Client: How does a small protein grip a site that combines a strand's polar backbone with greasy side chains? My target is a DUF4397 domain-containing protein.

Its sequence is: MKRLLVGTLFAAALTACGQGRAIFNVDAYSFMSGAGRDTIHYTIPPGGGTASTVQQINLPPGFGKSIVDSVRITKGYAYLFNTGGTGSIGFALFFAADSASTYTTPAALNIAATAVNGVQGPDSVAITGDLSSTVNSLFTQQTLWIRIAATGTNGGVTPVTGKGVLKALVIRVVVEDRIF

My starting minibinder, of 69 residues, is: QSDVYIYAEFELEDDDDDGRVRLRVTLYLWRNGNVKIIEVEVEGDDEEEAEELLEKVVESFAAWFLSQQ

This is the structural model for those sequences.
Amino acid sequence: MKRLLVGTLFAAALTACGQGRAIFNVDAYSFMSGAGRDTIHYTIPPGGGTASTVQQINLPPGFGKSIVDSVRITKGYAYLFNTGGTGSIGFALFFAADSASTYTTPAALNIAATAVNGVQGPDSVAITGDLSSTVNSLFTQQTLWIRIAATGTNGGVTPVTGKGVLKALVIRVVVEDRIF
Amino acid sequence: QSDVYIYAEFELEDDDDDGRVRLRVTLYLWRNGNVKIIEVEVEGDDEEEAEELLEKVVESFAAWFLSQQ
């Protein structure tokens, strides 16, 4: 059973002008928590490497007719919990129209590496930045893909292992023109 | 079937120096114990324009959310 509680008045669009400006502050953490989507696990072999997870995101169709002015992460951080090995762990976010393209597109955001040694954590890593130049065109599509990559160094013989756990992520999207 | 609720909290912002009208709503999109949160601020030349834009935004997000499984 679906119950819809709406405090919104529905009215026919009288002007159809569509000219305006809207700001969306999306609590993306609320979209990811509760299903394990807030966590990336990494295992970085001797010599270094990258571990990735890829997720699909469906967008409301209203963005498809808009001009996206900016996409920014205005509040965000994660905790890094290293469980073994010595090295460093950095993260990068990649956005694309399909899963495979997330591996060929430039990073939208790079998160500076954290030095790790044995059991260590939590280390707080900030996730803020202006994504506009890399992602604006993707936000007009109904489907986009995100790849979260952990890239690390490991000069030892023990794998560098651990996880990153997202604690907050607010994405501010500014759109204009034919909104909806 | 699934329990689905949409709650909207409305807030009128004061007019600023440019005479534009800003309205804000926070959408709490609830499905089976999980809530998603989106805050939307719209800006228009007058109250009617801002209200129409806000209603379209909320309707679009509600329709989109209700179409999800």
């Amino acid at each position: 059973m679906k119950r819809l509680l709406v405090g919104t008045l529905f009215a026919a669009a009288l002007t159809a002008c569509g000219q305006g400006r809207a700001i969306f502050n999306v609590d993306a953490y609320s979209f990811m928590s509760g299903a394990g989507r807030d966590t990336i696990h990494y295992t970085i072999p001797p010599g270094g490497g990258t571990a990735s997870t890829v997720q699909q995101i469906n967008l409301p169709p209203g963005f498809g007719k808009s001009i996206v002015d900016s996409v920014r992460i205005t509040k965000g951080y994660a905790y890094l919990f290293n469980t073994g090995g010595t090295g460093s762990i950095g993260f990068a976010l990649f956005f694309a129209a399909d899963s495979a393209s997330t591996y060929t597109t430039p990073a939208a955001l790079n998160i500076a590496a954290t030095a790790v040694n044995g059991v260590q954590g939590p280390d707080s890593v900030a996730i803020t930045g202006d994504l506009s130049s890399t992602v604006n065109s993707l936000f007009t599509q109904q489907t986009l893909w995100i790849r979260i990559a952990a890239t690390g160094t490991n000069g030892g013989v023990t794998p560098v292992t651990g996880k990153g756990v997202l604690k907050a992520l607010v994405i501010r999207v500014v759109v204009e023109d034919r909104i909806f | 079937q699934s329990d689905v609720y949409i709650y909207a909290e409305f807030e009128l912002e004061d007019d600023d120096d440019d005479g534009r009208v800003r309205l804000r709503v926070t959408l709490y999109l609830w499905r089976n114990g999980n809530v998603k949160i989106i805050e939307v601020e719209v800006e228009g030349d007058d109250e009617e324009e801002a209200e129409e834009l806000l209603e379209k935004v909320v309707e679009s997000f509600a329709a989109w959310f209700l179409s999800q499984q």

Consultant: The design pairs its third strand with target residues R21 to D27 and lays its helix against target F24, P60 and F180. All structures and binding outcomes here are computed, not measured. Each step is compared with the reference, the best design so far, and residues are the binder's unless I call them the target's.

Client: In which direction does D3→V with E39→N push predicted binding?

Consultant: Sharply downward. Loop residue D3 has no lasting contact, but E39 pairs its backbone with target N25 and adds a side-chain hydrogen bond. The variant has no reliable placement, and I can't separate the mutations' effects.

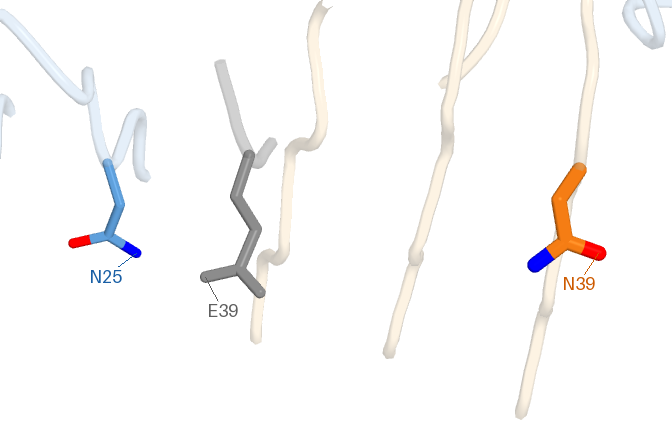
E39→N is overlaid on the reference pose beside target N25, with the old side chain gray, the new orange and target residues blue. The close-ups each come from a single predicted structure, whose polar contacts are dashed; the description keeps to bonds found in a majority of the models.

Client: Assume E55→F and W64→L are introduced. Is binding predicted to drop?

Consultant: Yes. These helix residues originally touch target T8 and target L59, P60 and P61, respectively; afterward the pose is uncertain. Losing tryptophan's broad ring may matter, though either mutation could be responsible.

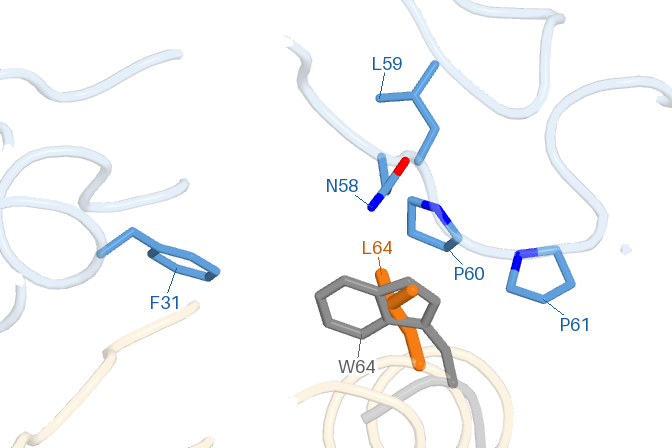
W64→L is shown with target L59, P60 and P61.

Client: Evaluate E39→R with E41→M: better, worse or equivalent?

Consultant: Far worse, by prediction. The glutamates pair with target N25 and I23 along the strand. Their replacements make this edge more positive, but without a dependable pose the cause stays open.

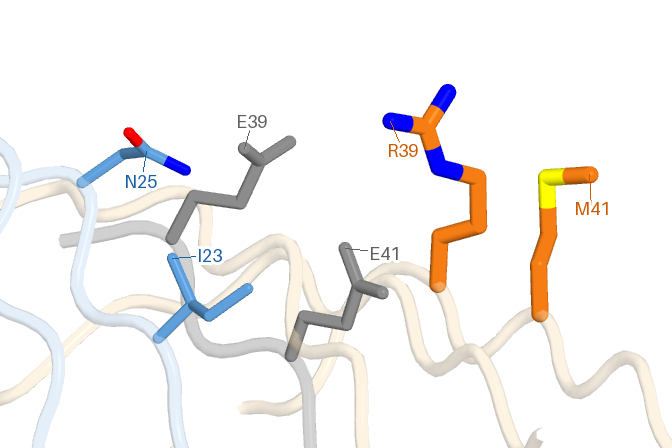
E39→R and E41→M are overlaid on the reference pose by target I23 and N25.

Client: Which way does E41→T with F61→L move binding?

Consultant: Upward in the prediction, so both carry forward. T41 keeps the backbone bond to target I23 but stops packing against it. On the helix, L61 keeps target P60 and trades target F24 for F180. Threonine suits strands and leucine may fit more easily, but neither earns sole credit.

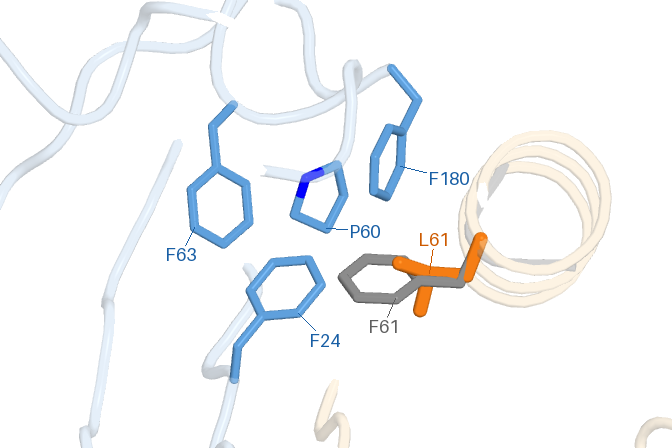
F61→L appears among target F24, P60, F63 and F180.

Client: Suppose F10→H and V58→L come next. Is binding expected to fall?

Consultant: No, it stays about level, and the reference stands. F10, on the first strand, only grazes target T8; neither histidine there nor either residue at helix position 58 holds a contact.

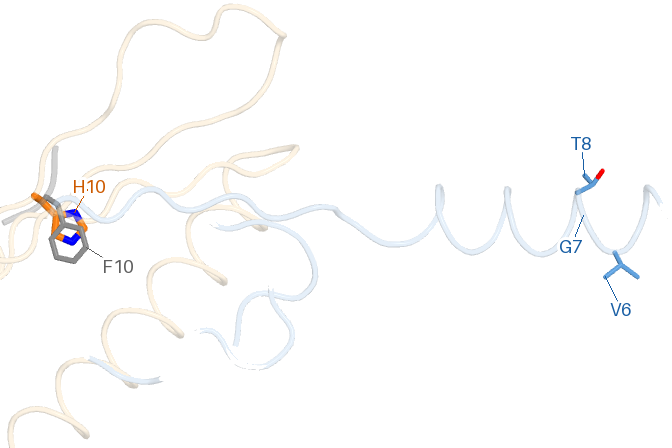
F10→H is drawn with target V6, G7 and T8.

Client: Is R20→W with K36→E better, worse or equivalent?

Consultant: Predicted to be far worse. Loop residue R20 brushes target Q19, and strand residue K36 rests on target F31. Both positive charges disappear, but the variant's placement is too uncertain to explain the loss.

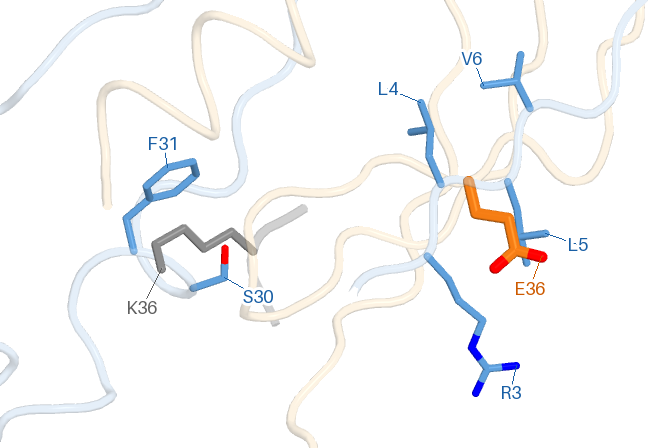
K36→E is overlaid on the reference pose near target S30 and F31.

Client: Where do E39→L and E52→L take predicted binding?

Consultant: Essentially nowhere, so neither is kept. L39 retains the backbone bond to target N25, with packing replacing the side-chain bond. On the helix, L52 loses glutamate's hydrogen bond and packing with target A13. Those side-chain bonds seem dispensable.

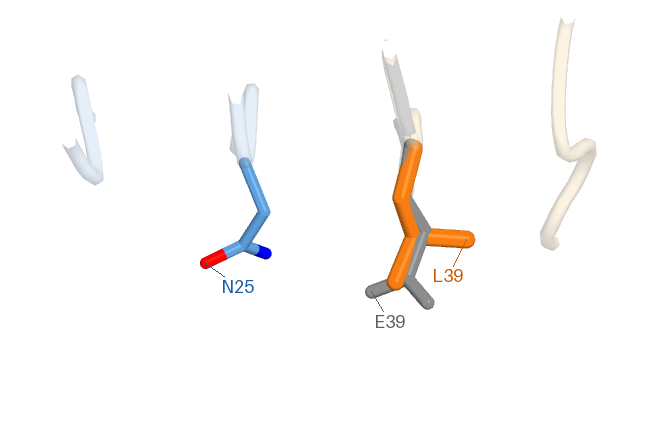
E39→L is shown beside target N25.

Client: Assume G44→M alone. Is a drop predicted?

Consultant: No, binding is predicted to hold level, and the reference stays. Methionine reaches from the third strand to target G18, Q19 and G20, where glycine has no stable contact. However, the pose shifts, parting I38 from target V26 and L53 from target G20, perhaps cancelling the gain.

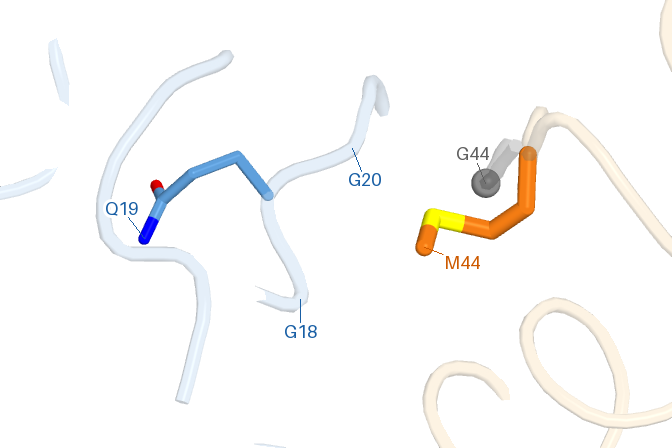
G44→M appears with target G18, Q19 and G20.

Client: How do you rate N34→R with K36→L?

Consultant: A better predicted binder, and the new reference. On the strand, N34 barely reaches target G34, whereas R34 lies against target F31, G34 and A35. L36 keeps target F31 and adds target A28. In the shifted pose, V35 forms a backbone bond with target F31 and F65 packs against that residue, while I37 releases target S30 and I38 leaves target F31. Leucine plausibly suits this nonpolar helical patch better than lysine.

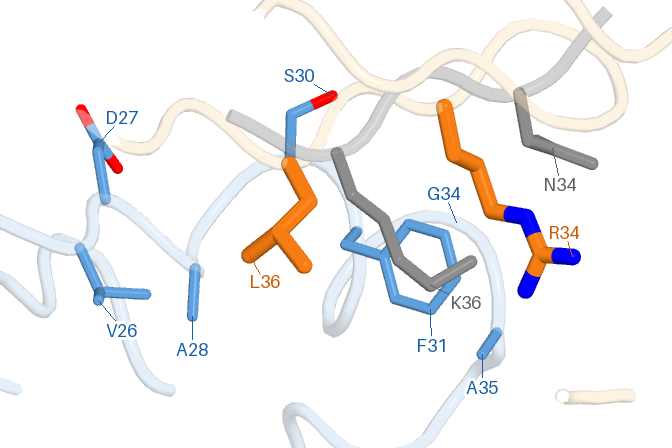
K36→L and N34→R are shown with target A28, F31, G34 and A35.

Client: In which direction do L36→K and F65→I push binding?

Consultant: Steeply downward, as modelled. K36 touches target F31 but not A28, and helix residue I65 loses target F31. The pose moves, costing R34 its packing on target F31 and A35, and V35 its backbone bond.

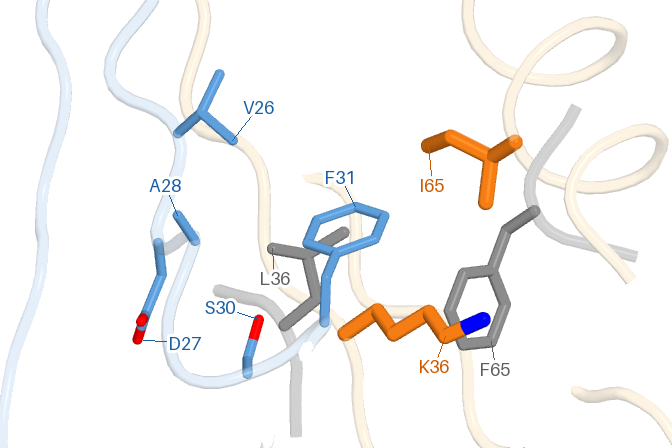
L36→K and F65→I are drawn near target A28, S30 and F31.

Client: Suppose L36→K comes with R31→K instead. Is binding predicted to drop?

Consultant: Yes, greatly. Position 31, on the second strand, loses only a faint touch on target F31, but the same contacts at 34, 35 and 36 vanish again. That implicates the shared L36→K.

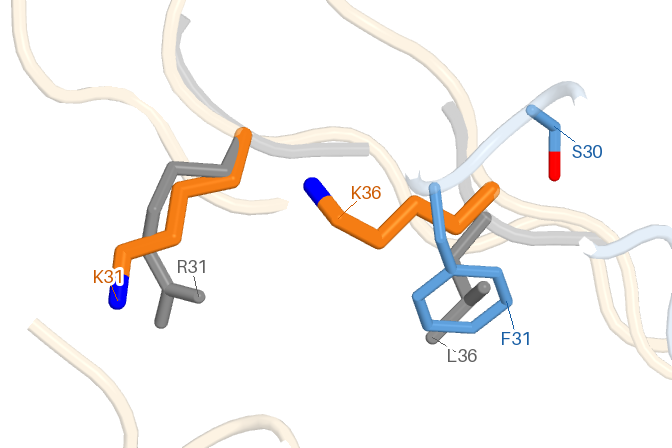
L36→K and R31→K appear by target S30 and F31, with the old binder overlaid on the new pose.

Client: Evaluate G33→A with V57→A.

Consultant: Equivalent in predicted binding, and not adopted. Loop position 33 stays off the interface. On the helix, the smaller A57 keeps target F24 but loses F180, while I38 gains target F24, possibly compensating.

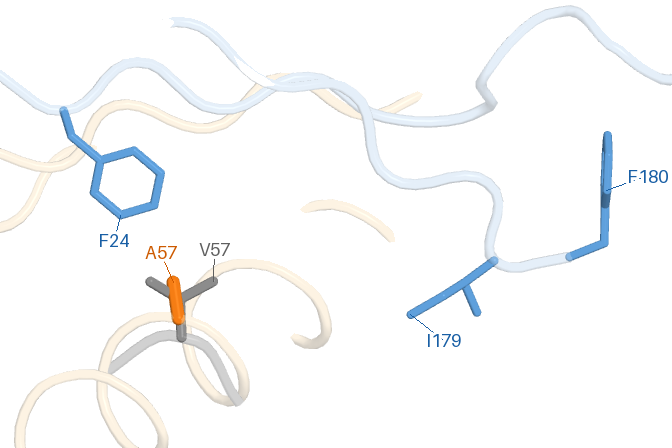
V57→A is shown with target F24, I179 and F180.

Client: Which way does L36→T with K56→M send predicted binding?

Consultant: Far downward. T36 hydrogen-bonds to target S30 and touches target F31, but loses target A28; R34 and V35 suffer the same losses as with lysine. On the helix, M56 only skims target I179 and F180, where K56 packs against the latter. I infer that leucine at 36 holds its neighbors in place.

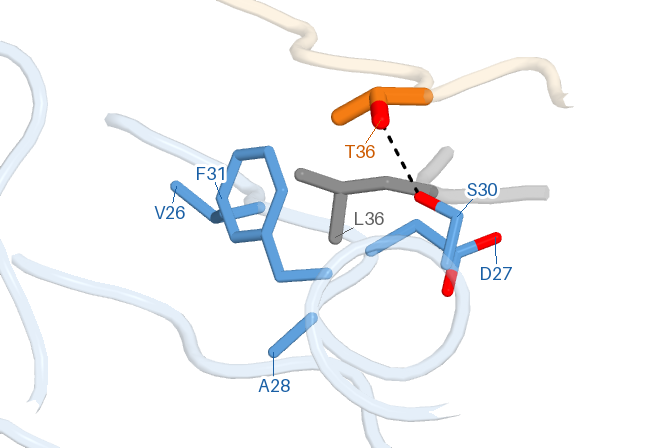
L36→T appears beside target A28, S30 and F31.

Client: Assume R34→E and V57→I. Is binding expected to weaken?

Consultant: Yes. E34 gains a salt bridge to target R37 but loses target A35. The bulkier I57 adds target I179, while L61 loses a contact it has with target F24 in this reference. A new charge pair evidently guarantees nothing, though the blame can't be assigned.

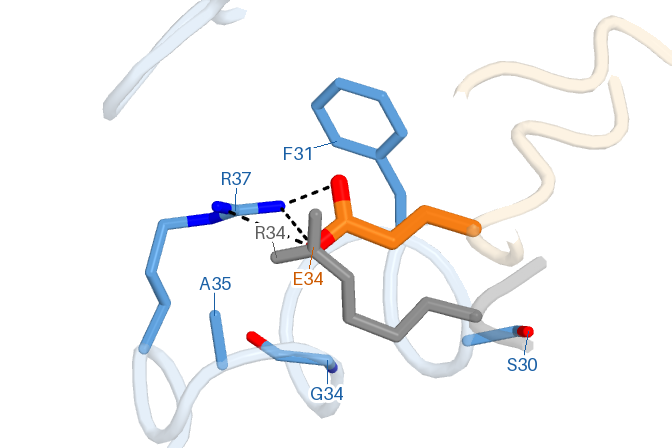
R34→E is drawn with target F31, G34, A35 and R37.

Client: E39→L with V40→Y: better, worse or equivalent?

Consultant: Far worse in the prediction. V40 sits against target F24, and the variant finds no trustworthy pose. Since the earlier pair containing E39→L is tolerated, I suspect tyrosine crowds the paired strands.

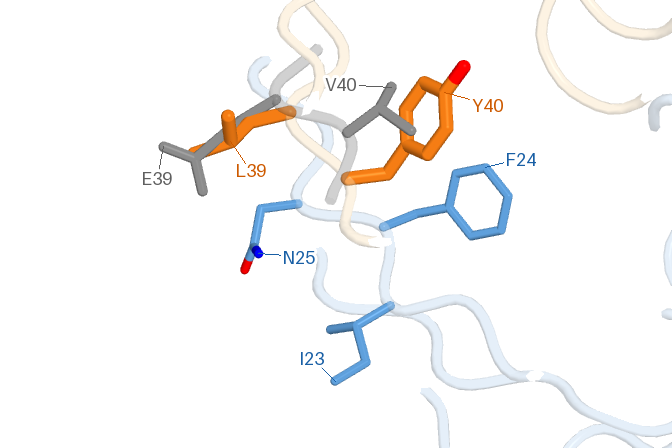
E39→L and V40→Y are shown with target I23, F24 and N25.

Client: Where does V42→F push predicted binding?

Consultant: Strongly downward. Valine lightly touches target R21 and A22; phenylalanine presses on target G20 and R21, and the binder shifts. The ring is probably too bulky for this strand position.

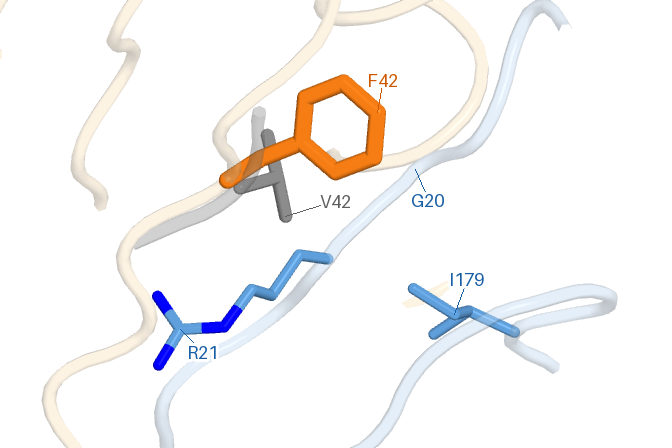
V42→F appears near target G20, R21 and I179, with the old binder overlaid on the new pose.

Client: Suppose G44→M is made on the current reference. Is binding predicted to drop?

Consultant: No, it's predicted to rise, and the mutation is kept. Methionine merely brushes target Q19 and G20, where glycine makes no lasting contact, which hardly explains the gain. Its effect apparently depends on the surrounding design.

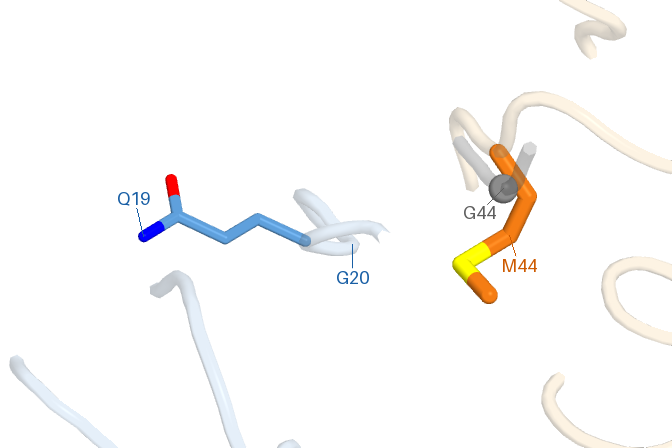
G44→M is shown beside target Q19 and G20.

Client: How does K56→R compare?

Consultant: Equivalent by prediction, so lysine stays. Arginine preserves the charge but touches target F180 more lightly, suggesting that close packing here matters little.

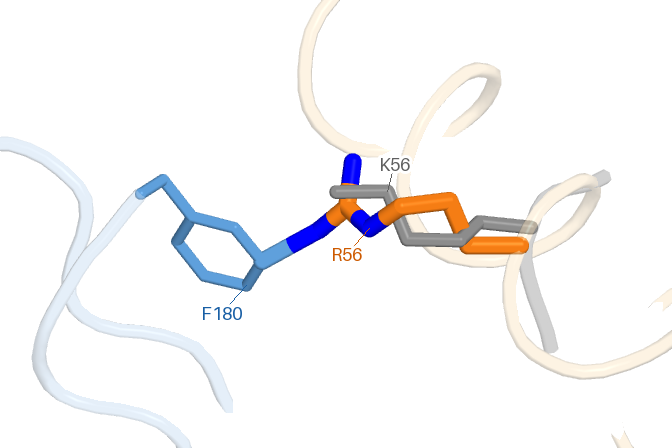
K56→R is drawn with target F180.

Client: Which design comes out best overall?

Consultant: The one carrying N34→R, K36→L, E41→T, G44→M and F61→L. It is predicted to bind far better than the start, with a confidently modelled interface.

Its sequence is: QSDVYIYAEFELEDDDDDGRVRLRVTLYLWRNGRVLIIEVTVEMDDEEEAEELLEKVVESLAAWFLSQQ

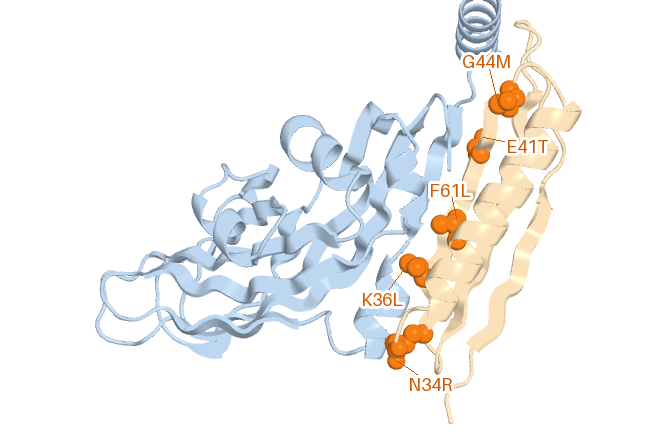
The final complex shows the target pale blue, the binder pale orange and the changed side chains as orange spheres.

Client: So what does this target want from a binder?

Consultant: The predictions favor a strand whose positions 35, 37, 39, 41 and 43 make backbone bonds to target F31, D27, N25, I23 and R21, with E43 also forming a salt bridge to target R21. They favor leucine at 36 against target A28 and F31, accompanied by the long R34 and aromatic F65, along with compact valines at 40 and 42 and, in this setting, methionine at 44. The helix supplies a hydrophobic face: V57 and L61 meet target F24 and F180, and W64 covers target L59 to P61.

They disfavor an aromatic ring at 42. On the less certain evidence of paired mutations, they also disfavor tyrosine at 40, charged or polar residues at 36, asparagine or arginine at 39, and shrinking W64.